The target is the Activator of Hsp90 ATPase-like protein from Microbacterium.

Target sequence: MPFRNAATLQAWLEEFLASGDHAGFAGTVRVIPQDGADGADTGLVGVKFERLSTTTAIRPEQPGSARWLVSFEPRDTPVSMPPEQVSALAEDLTYVARLCRFLEQKSAQYLEGDQP

Starting nanobody, numbered sequentially along the chain: QVQLQESGGGLVQAGGSLRLSCAASGFTVPALLDGWYRQAPGKEREFVAWILFDGYTNYADSVKGRFTISRDNAKNTVYLQMNSLKPEDTAVYYCARITLDDDEIEYYWGQGTQVTVSS

The predicted pose of the binder on its target:
């Protein structure tokens, strides 16, 4: 598999979801299909939170880096939530952080040549 | 009402430069990313470059070092600076925008602008 193209990221996302050692995510996580003819290192993950309308993505820190970042678009308007919804959002954010760390681990393993 | 409009295409000699523009209007949902694709006659549309809402960029290997994507948020416009053009770069260039709204990935395309690179 080419490094971090859409197909590779989709396989990694499916592996993460199958692990089952985390709470479900109330929002949406999607691999964004941006592959061109060569397909290498073009992968991107879009995130939409159920309780936060801010556009969010999980993307590499830079091309070729095993590190990943979660980016949040700035908000124009305030959001207010009761405490139980804040707790639910915290669980969603924890899920996204775990997915981001998983993508880092898979990327590092690939770059070290551990992939078959 | 949503529209992506490309401009800046034309005829240029090999080794020359062009700058493409893509003006976006009518969108009520922020862009996840904007990108440039191209299609040469008889070939499939291929990825050229994209820029994420936070400024992170990516390029096809065939254009790295020669093309630069950028965005002017105040003008809601995305640019593709194309340097060291080759005849192989001849294609119709399309601007694209991806949004993620609710549970839907939505794709928007411009009409395309012709770039012709003569030898």
């Amino acid at each position: 598999m080419p490094f971090r193209n859409a197909a590779t990221l989709q396989a990694w996302l499916e592996e993460f979801l199958a692990s089952g050692d985390h709470a479900g995510f109330a929002g949406t996580v999607r691999v964004i299909p941006q592959d061109g003819a060569d397909g290498a290192d073009t992968g991107l993950v879009g995130v939409k939170f159920e309780r936060l309308s801010t556009t969010t993505a999980i993307r590499p820190e830079q091309p070729g880096s095993a590190r990943w970042l979660v980016s949040f678009e700035p908000r124009d308007t305030p959001v207010s939530m009761p405490p139980e919804q804040v707790s639910a959002l915290a669980e969603d954010l924890t899920y996204v952080a775990r997915l981001c760390r998983f993508l880092e681990q898979k990327s590092a393993q690939y770059l070290e040549g551990d992939q078959p | 009402q949503v529209q992506l409009q490309e401009s800046g295409g034309g005829l240029v000699q090999a080794g020359g430069s062009l700058r493409l523009s893509c003006a976006a209007s009518g969108f009520t949902v922020p862009a996840l990313l904007d990108g440039w694709y191209r299609q040469a006659p008889g070939k499939e549309r291929e990825f050229v470059a994209w820029i994420l809402f936070d400024g992170y960029t990516n390029y096809a290997d065939s254009v790295k070092g020669r093309f630069t994507i950028s965005r002017d948020n105040a003008k809601n416009t995305v640019y593709l600076q194309m340097n060291s053009l080759k005849p192989e770069d001849t294609a119709v260039y399309y601007c694209a925008r991806i949004t993620l709204d609710d549970d839907e990935i939505e794709y928007y395309w411009g009409q395309g602008t012709q770039v012709t690179v003569s030898s």

Every structure and binding outcome here is a computed prediction, not a measurement.

Q: In the binder's CDR2 loop, L52 rests against target L44, A57 and R59, while N58 touches target T42 and hydrogen-bonds to the D41 backbone. Is L52→F with N58→H worth synthesizing for tighter binding?

A: No, it is predicted to bind worse. H58 keeps the hydrogen bond and adds target P63, but F52 loses A57. The ring may fit poorly, though either change could be responsible.

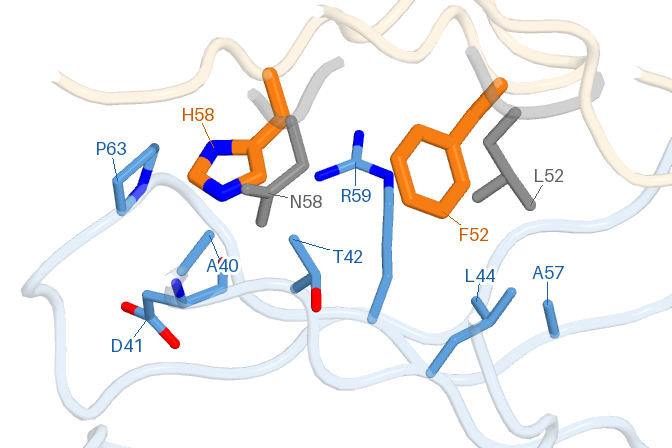
L52→F and N58→H near target D41, T42, L44, A57 and R59, with old side chains gray, new ones orange and target residues blue. The close-ups each come from a single predicted structure, whose polar contacts are dashed; the discussion ignores those that don't recur across predictions.

Q: In CDR3, binder I105 lies against target R30 and I32. What happens to binding with I105→D?

A: Predicted binding stays about level, so the parent sequence stands. D105 forms a salt bridge with R30, perhaps offsetting the lost packing.

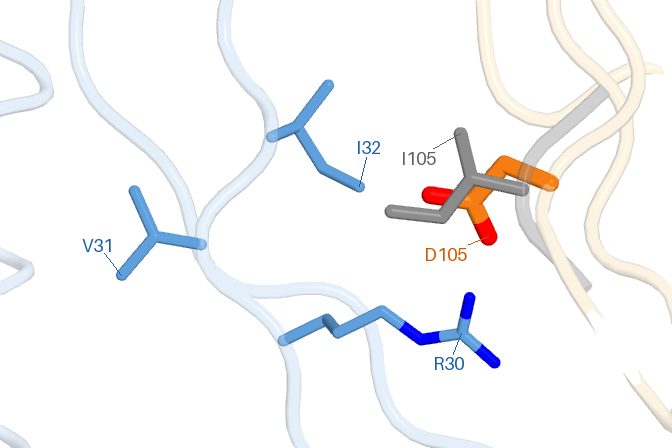
I105→D beside target R30, V31 and I32.

Q: Binder W50, in CDR2, contacts target Q34 and T42. Would W50→L count as an affinity-maturing change?

A: Yes, predicted affinity rises, and L50 joins the parent sequence. Leucine touches target L44 instead, and nearby binder Y56 reaches L44 too. A smaller side chain may let this surface settle more comfortably.

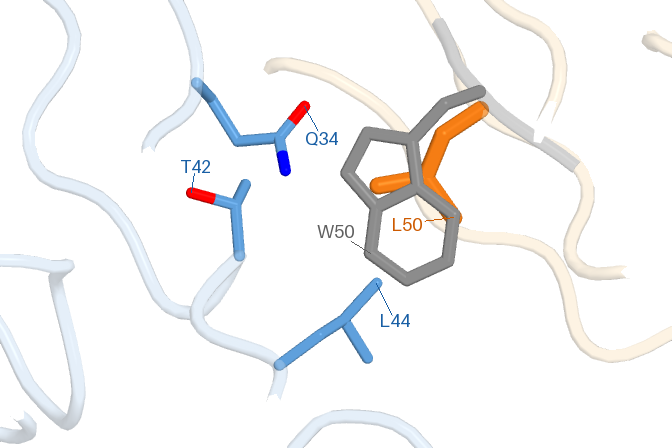
W50→L among target Q34, T42 and L44.

Q: Binder L50 now touches target L44, and I105 meets target R30 and I32. Does L50→W with I105→L push affinity up or down?

A: Down, in the model. Tryptophan regains target Q34 and T42, and L105 keeps isoleucine's partners. Given the previous round, tryptophan is the likelier cause despite its extra contacts.

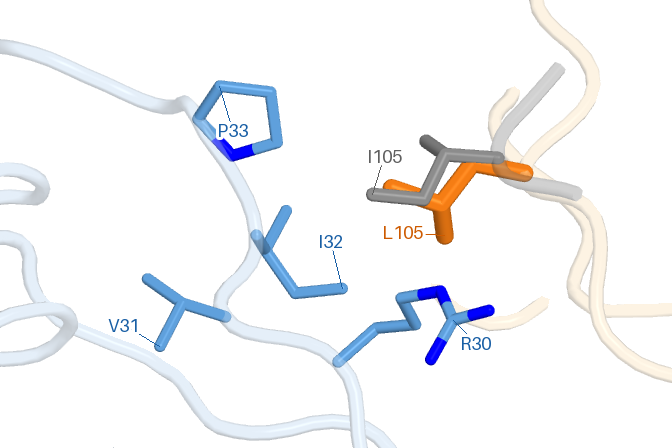
I105→L near target R30, I32 and P33.

Q: Binder A31, in CDR1, only grazes target T55. Is binding preserved with A31→P?

A: Yes, it is predicted to be essentially preserved. Proline stays just as marginal to the interface, which probably explains the tolerance. The parent sequence keeps alanine.

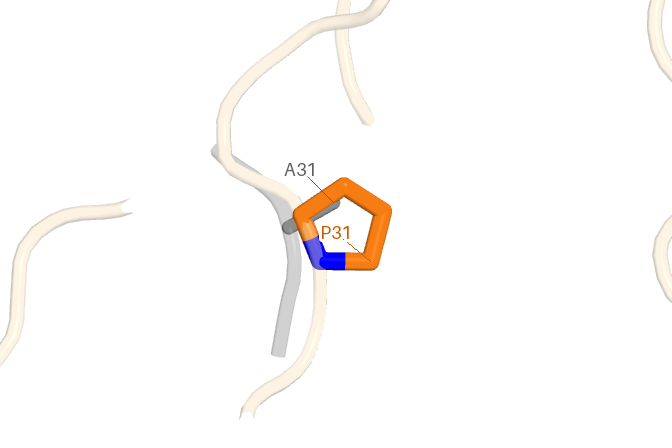
A31→P, with no target residue close enough to draw.

Q: In CDR3, binder D103 hydrogen-bonds to target T28 and forms a salt bridge with R30, while I105 contacts R30 and I32. Is complex formation favored or disfavored by D103→F with I105→V?

A: Disfavored, the prediction says. V105 keeps both partners, but F103 merely leans on T28. Losing aspartate's polar interactions is a plausible cause.

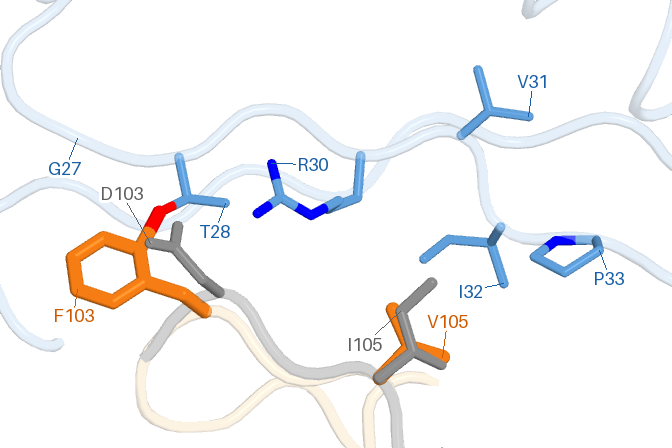
D103→F and I105→V near target T28, R30 and I32.

Q: Binder Y56 spans target L44, R59, P60, Q62 and P63, and D103 engages target T28 and R30. Is Y56→L with D103→H worth making?

A: No, weaker binding is expected. L56 reaches only R59, while H103 hydrogen-bonds to both its partners but lacks the salt bridge. The lost aromatic surface and lost charge may both matter.

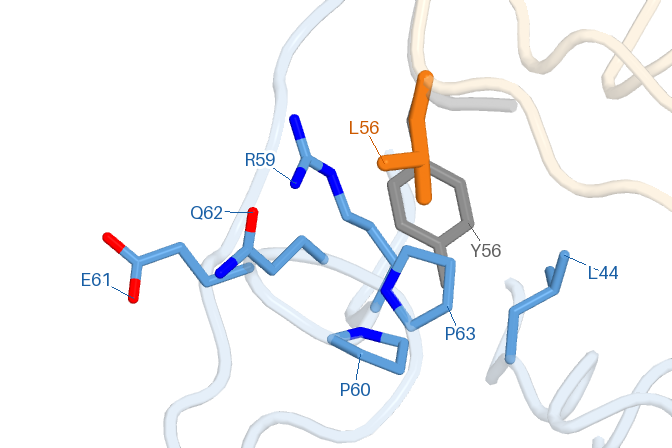
Y56→L beside target L44, R59, P60, Q62 and P63.

Q: Binder D54, in CDR2, pairs with the charge of target R59 and hydrogen-bonds to S71, much as D103 does with target R30 and T28. What happens with D54→Y and D103→S?

A: Predicted binding falls sharply. Y54 rests on R59 and S71, S103 makes a backbone hydrogen bond to R30, and the nanobody shifts position. Removing salt bridges from both loops probably loosens its hold on these arginines.

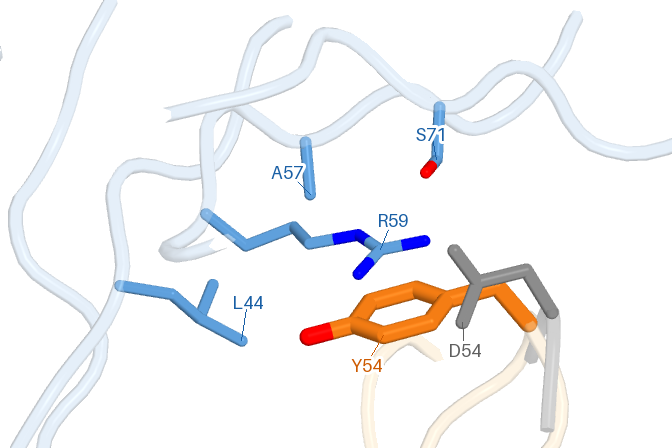
D54→Y near target R59 and S71.

Q: Binder L52 sits against target A57 and R59, and D103 against target T28 and R30. Would L52→W with D103→T mature affinity?

A: No, predicted affinity erodes badly. The nanobody cannot be placed reliably, so there are no trustworthy new contacts to explain the result.

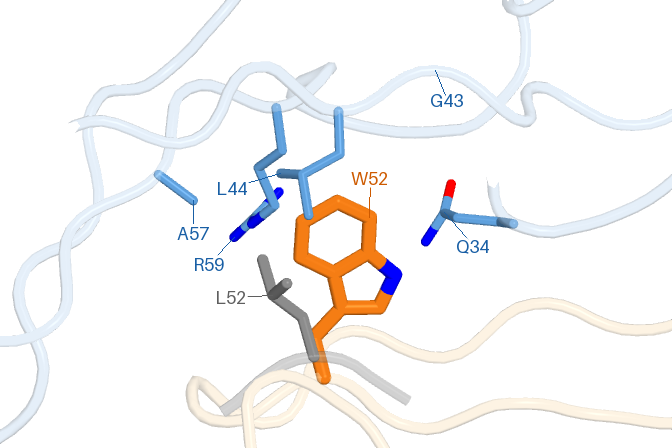
L52→W near target L44, A57 and R59.

Q: In CDR3, binder L100 touches target G46 and V47, and Y107 hydrogen-bonds to the backbone of target P33. Which way does L100→W with Y107→Q move affinity?

A: Up, by prediction, and both changes enter the parent sequence. W100 spreads across target T28, R30, I32, G46, V47 and K48, adding a backbone hydrogen bond to K48. Q107 contacts target Q34 and bonds to the D35 backbone. The broad indole ring seems suited to covering these strands, though this round cannot divide the credit.

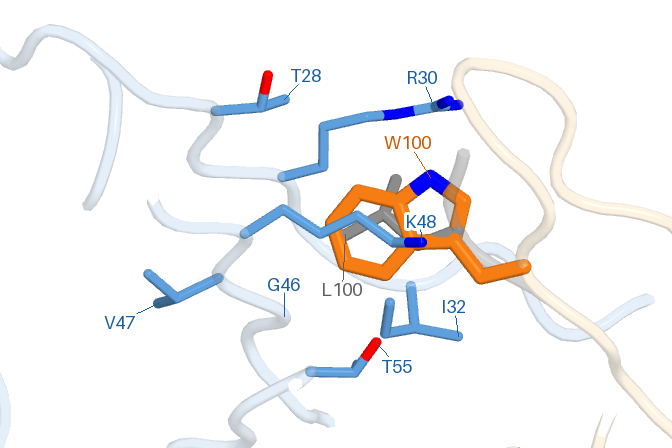
L100→W among target T28, R30, I32, G46, V47 and K48.

Q: Binder L33, in CDR1, lightly brushes target I32, Q34 and L44. Is binding preserved with L33→Y?

A: No, modelled binding is reduced. Y33 hydrogen-bonds to Q34 and presses on L44, while binder I98 loses its Q34 contact. Crowding is possible, but the contacts give no clear explanation.

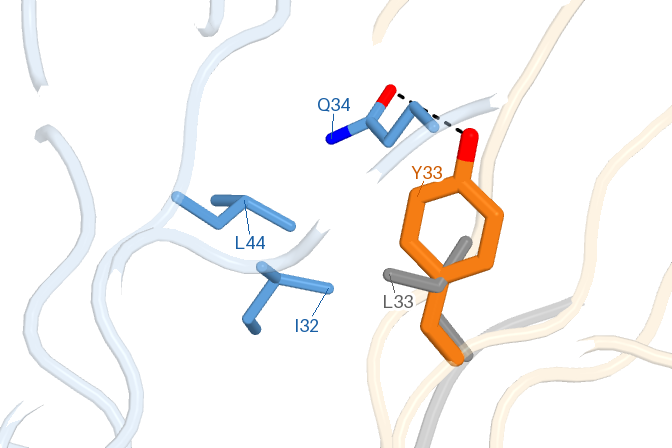
L33→Y beside target I32, Q34 and L44.

Q: Binder N58 bonds to the target's D41 backbone and touches P63, while W100 covers the strands bearing target R30 and K48. Does N58→R with W100→L favor the complex?

A: No, the model strongly disfavors it. R58 keeps the hydrogen bond and adds packing, but L100 reaches only target G46 and K48. That shrunken footprint is the likelier problem.

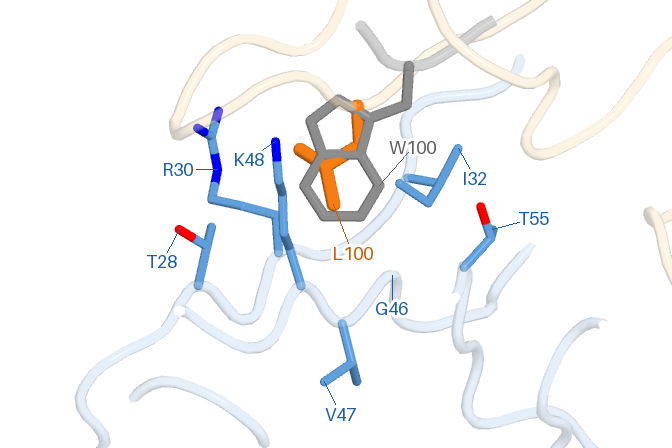
W100→L near target T28, R30, G46 and K48.

Q: Binder L52 contacts target A57 and R59, and I105 now contacts target R30 and P33. Is L52→R with I105→Q worth synthesizing?

A: No, it is predicted to bind far worse. R52 touches target L44 but puts a positive charge beside R59, Q105 scarcely reaches the target, and the binder moves. Repulsion and lost packing could both contribute.

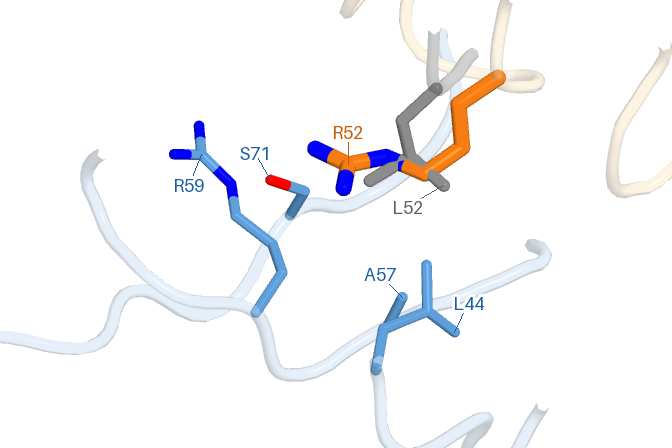
L52→R beside target L44, A57 and R59.

Q: Binder T57, in CDR2, skims target P63, and D102, in CDR3, hardly reaches target K48. What happens with T57→I and D102→G?

A: Predicted binding goes up, and the parent sequence takes both. I57 remains peripheral, but G102 makes a backbone hydrogen bond to K48, and binder D103 gains a salt bridge to that lysine. Glycine's flexibility may let the loop approach more closely, though I57 could also contribute.

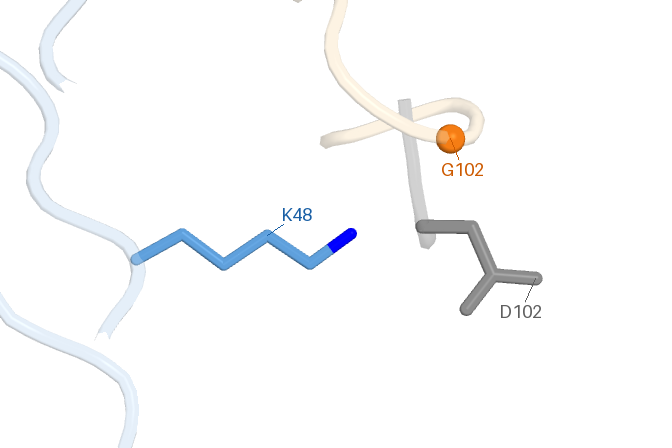
D102→G beside target K48.

Q: Binder L50 touches target T42 and L44, and E104, in CDR3, forms a salt bridge with target R30. Is L50→W with E104→D affinity-maturing?

A: No, computed affinity drops. W50 adds a hydrogen bond to target Q34, but the shorter D104 loses the salt bridge. Both the reduced reach and the return of tryptophan, disfavored earlier, may be costly.

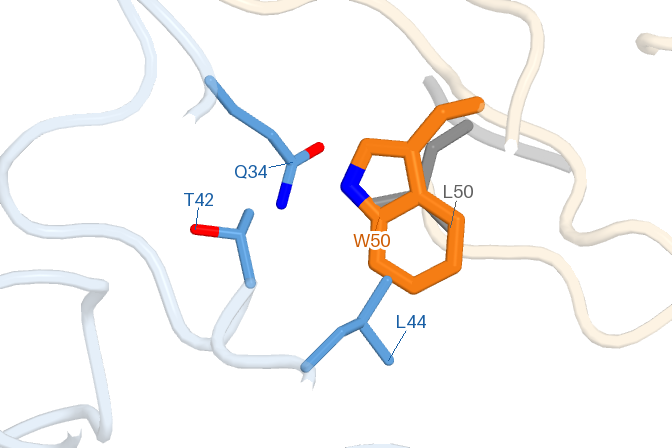
L50→W among target Q34, T42 and L44.

Q: Binder N58 meets target D41 and P63, and W100 covers target T28, R30, G46, V47 and K48. Does N58→Y with W100→D send affinity up or down?

A: Far down, in the prediction. Y58 adds packing and bonds to the backbone of target A40, while D100 makes only a salt bridge with R30. Binder G102 and D103 also lose their bonds to K48. A charge pair seems a poor substitute for tryptophan's surface, though Y58 may share the blame.

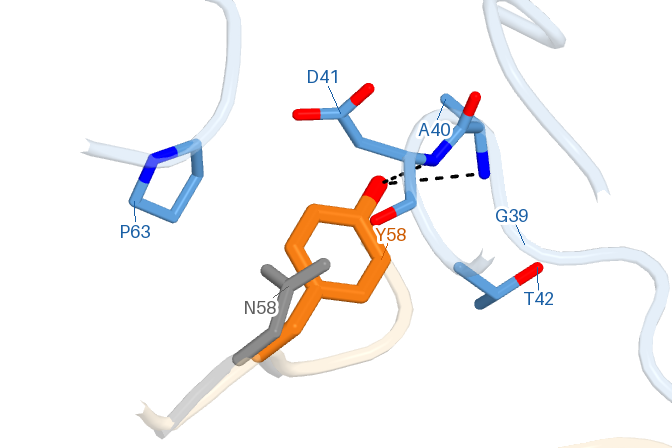
N58→Y near target A40, D41, T42 and P63.

Q: Binder L33 now rests on target I32, and Y56 on target R59, P60, Q62 and P63. Does binding hold up with L33→F and Y56→W?

A: No, predicted binding is greatly reduced. Both rings reach target L44, and W56 bonds to the backbone of target P60 and E61. However, binder Q107 loses contacts along target P33 to D35, so the added bulk may disturb the fit elsewhere.

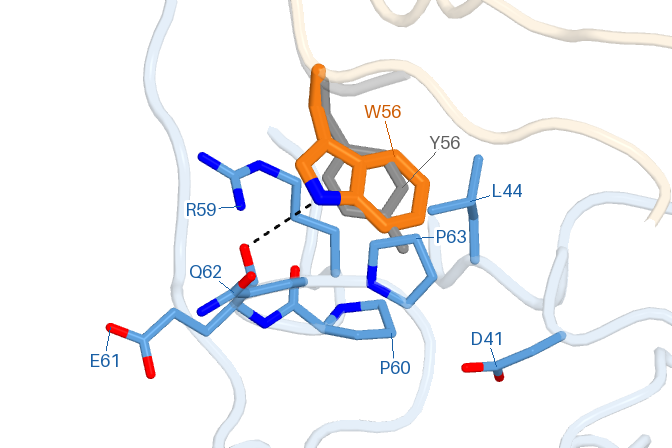
Y56→W near target L44 and R59 through P63.

Q: Binder D103 bonds to target R30 and K48, while Q107 lies along target P33 to D35 and hydrogen-bonds to D35. Is the complex favored by D103→G with Q107→R?

A: No, it is heavily disfavored in the model. R107 gains a salt bridge with D35, but G103 makes no lasting contact, and binder G102 and E104 lose their bonds to K48 and R30. Disrupting that network probably outweighs the gain.

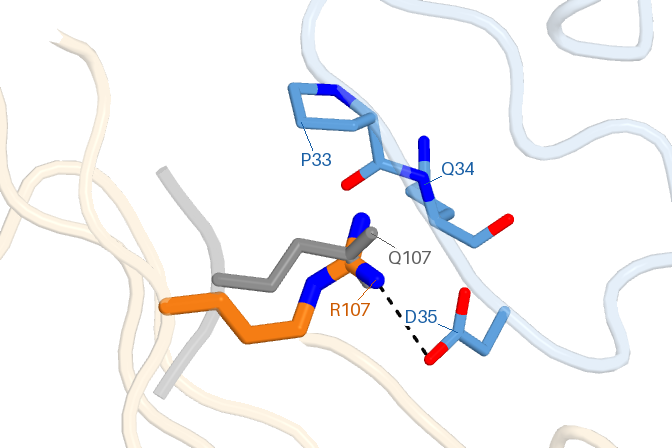
Q107→R beside target P33, Q34 and D35.

Q: Binder F53, in CDR2, lies across target T55 to A57 and S71 to E73. Is F53→T worth making for tighter binding?

A: No, weaker binding is predicted. T53 offers only a hydrogen bond to E73, which apparently cannot replace a ring spanning both strands.

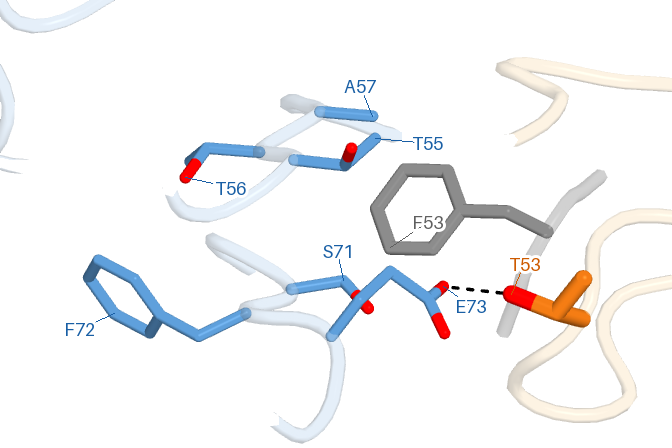
F53→T near target T55 to A57 and S71 to E73.

The best design carries W50→L, T57→I, L100→W, D102→G and Y107→Q. It has a confidently modelled interface and is predicted to bind far better than the starting nanobody.

Final sequence: QVQLQESGGGLVQAGGSLRLSCAASGFTVPALLDGWYRQAPGKEREFVALILFDGYINYADSVKGRFTISRDNAKNTVYLQMNSLKPEDTAVYYCARITWDGDEIEQYWGQGTQVTVSS

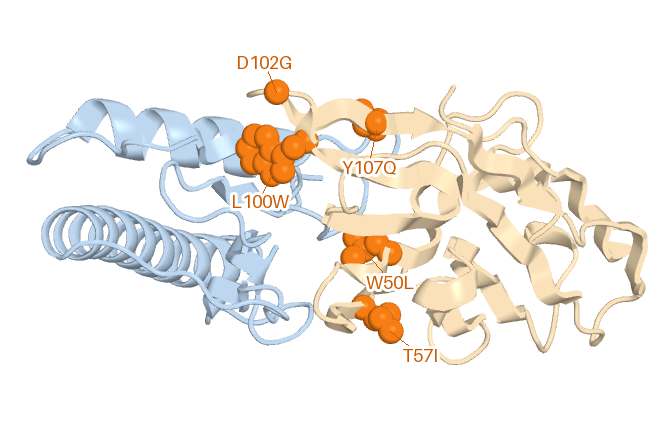
The final complex, with the target pale blue, the binder pale orange and side chains that differ from the start as orange spheres.

The predictions favor a binder that covers this target with well-placed aromatic rings and meets its basic residues with acids. In CDR2, that means F53 across the target strands bearing A57 and S71, Y56 along target R59 to P63, and D54 paired with R59. In CDR3, it means W100 between target R30 and K48, with flexible G102 and acidic D103 and E104 nearby. Polar N58 and Q107 bond to the target's loop at D41 and D35. Many of these preferences are inferred from paired changes, so their individual weights are uncertain.

Extra bulk is not favored everywhere. Leucine does best among the residues tried at binder positions 33, 50 and 52, even where a ring adds contacts. The predictions argue against aromatics at those sites, positive charge beside target R59, shrinking the binder's rings at 53, 56 or 100, and giving up the salt bridges made by its acids at 54, 103 and 104.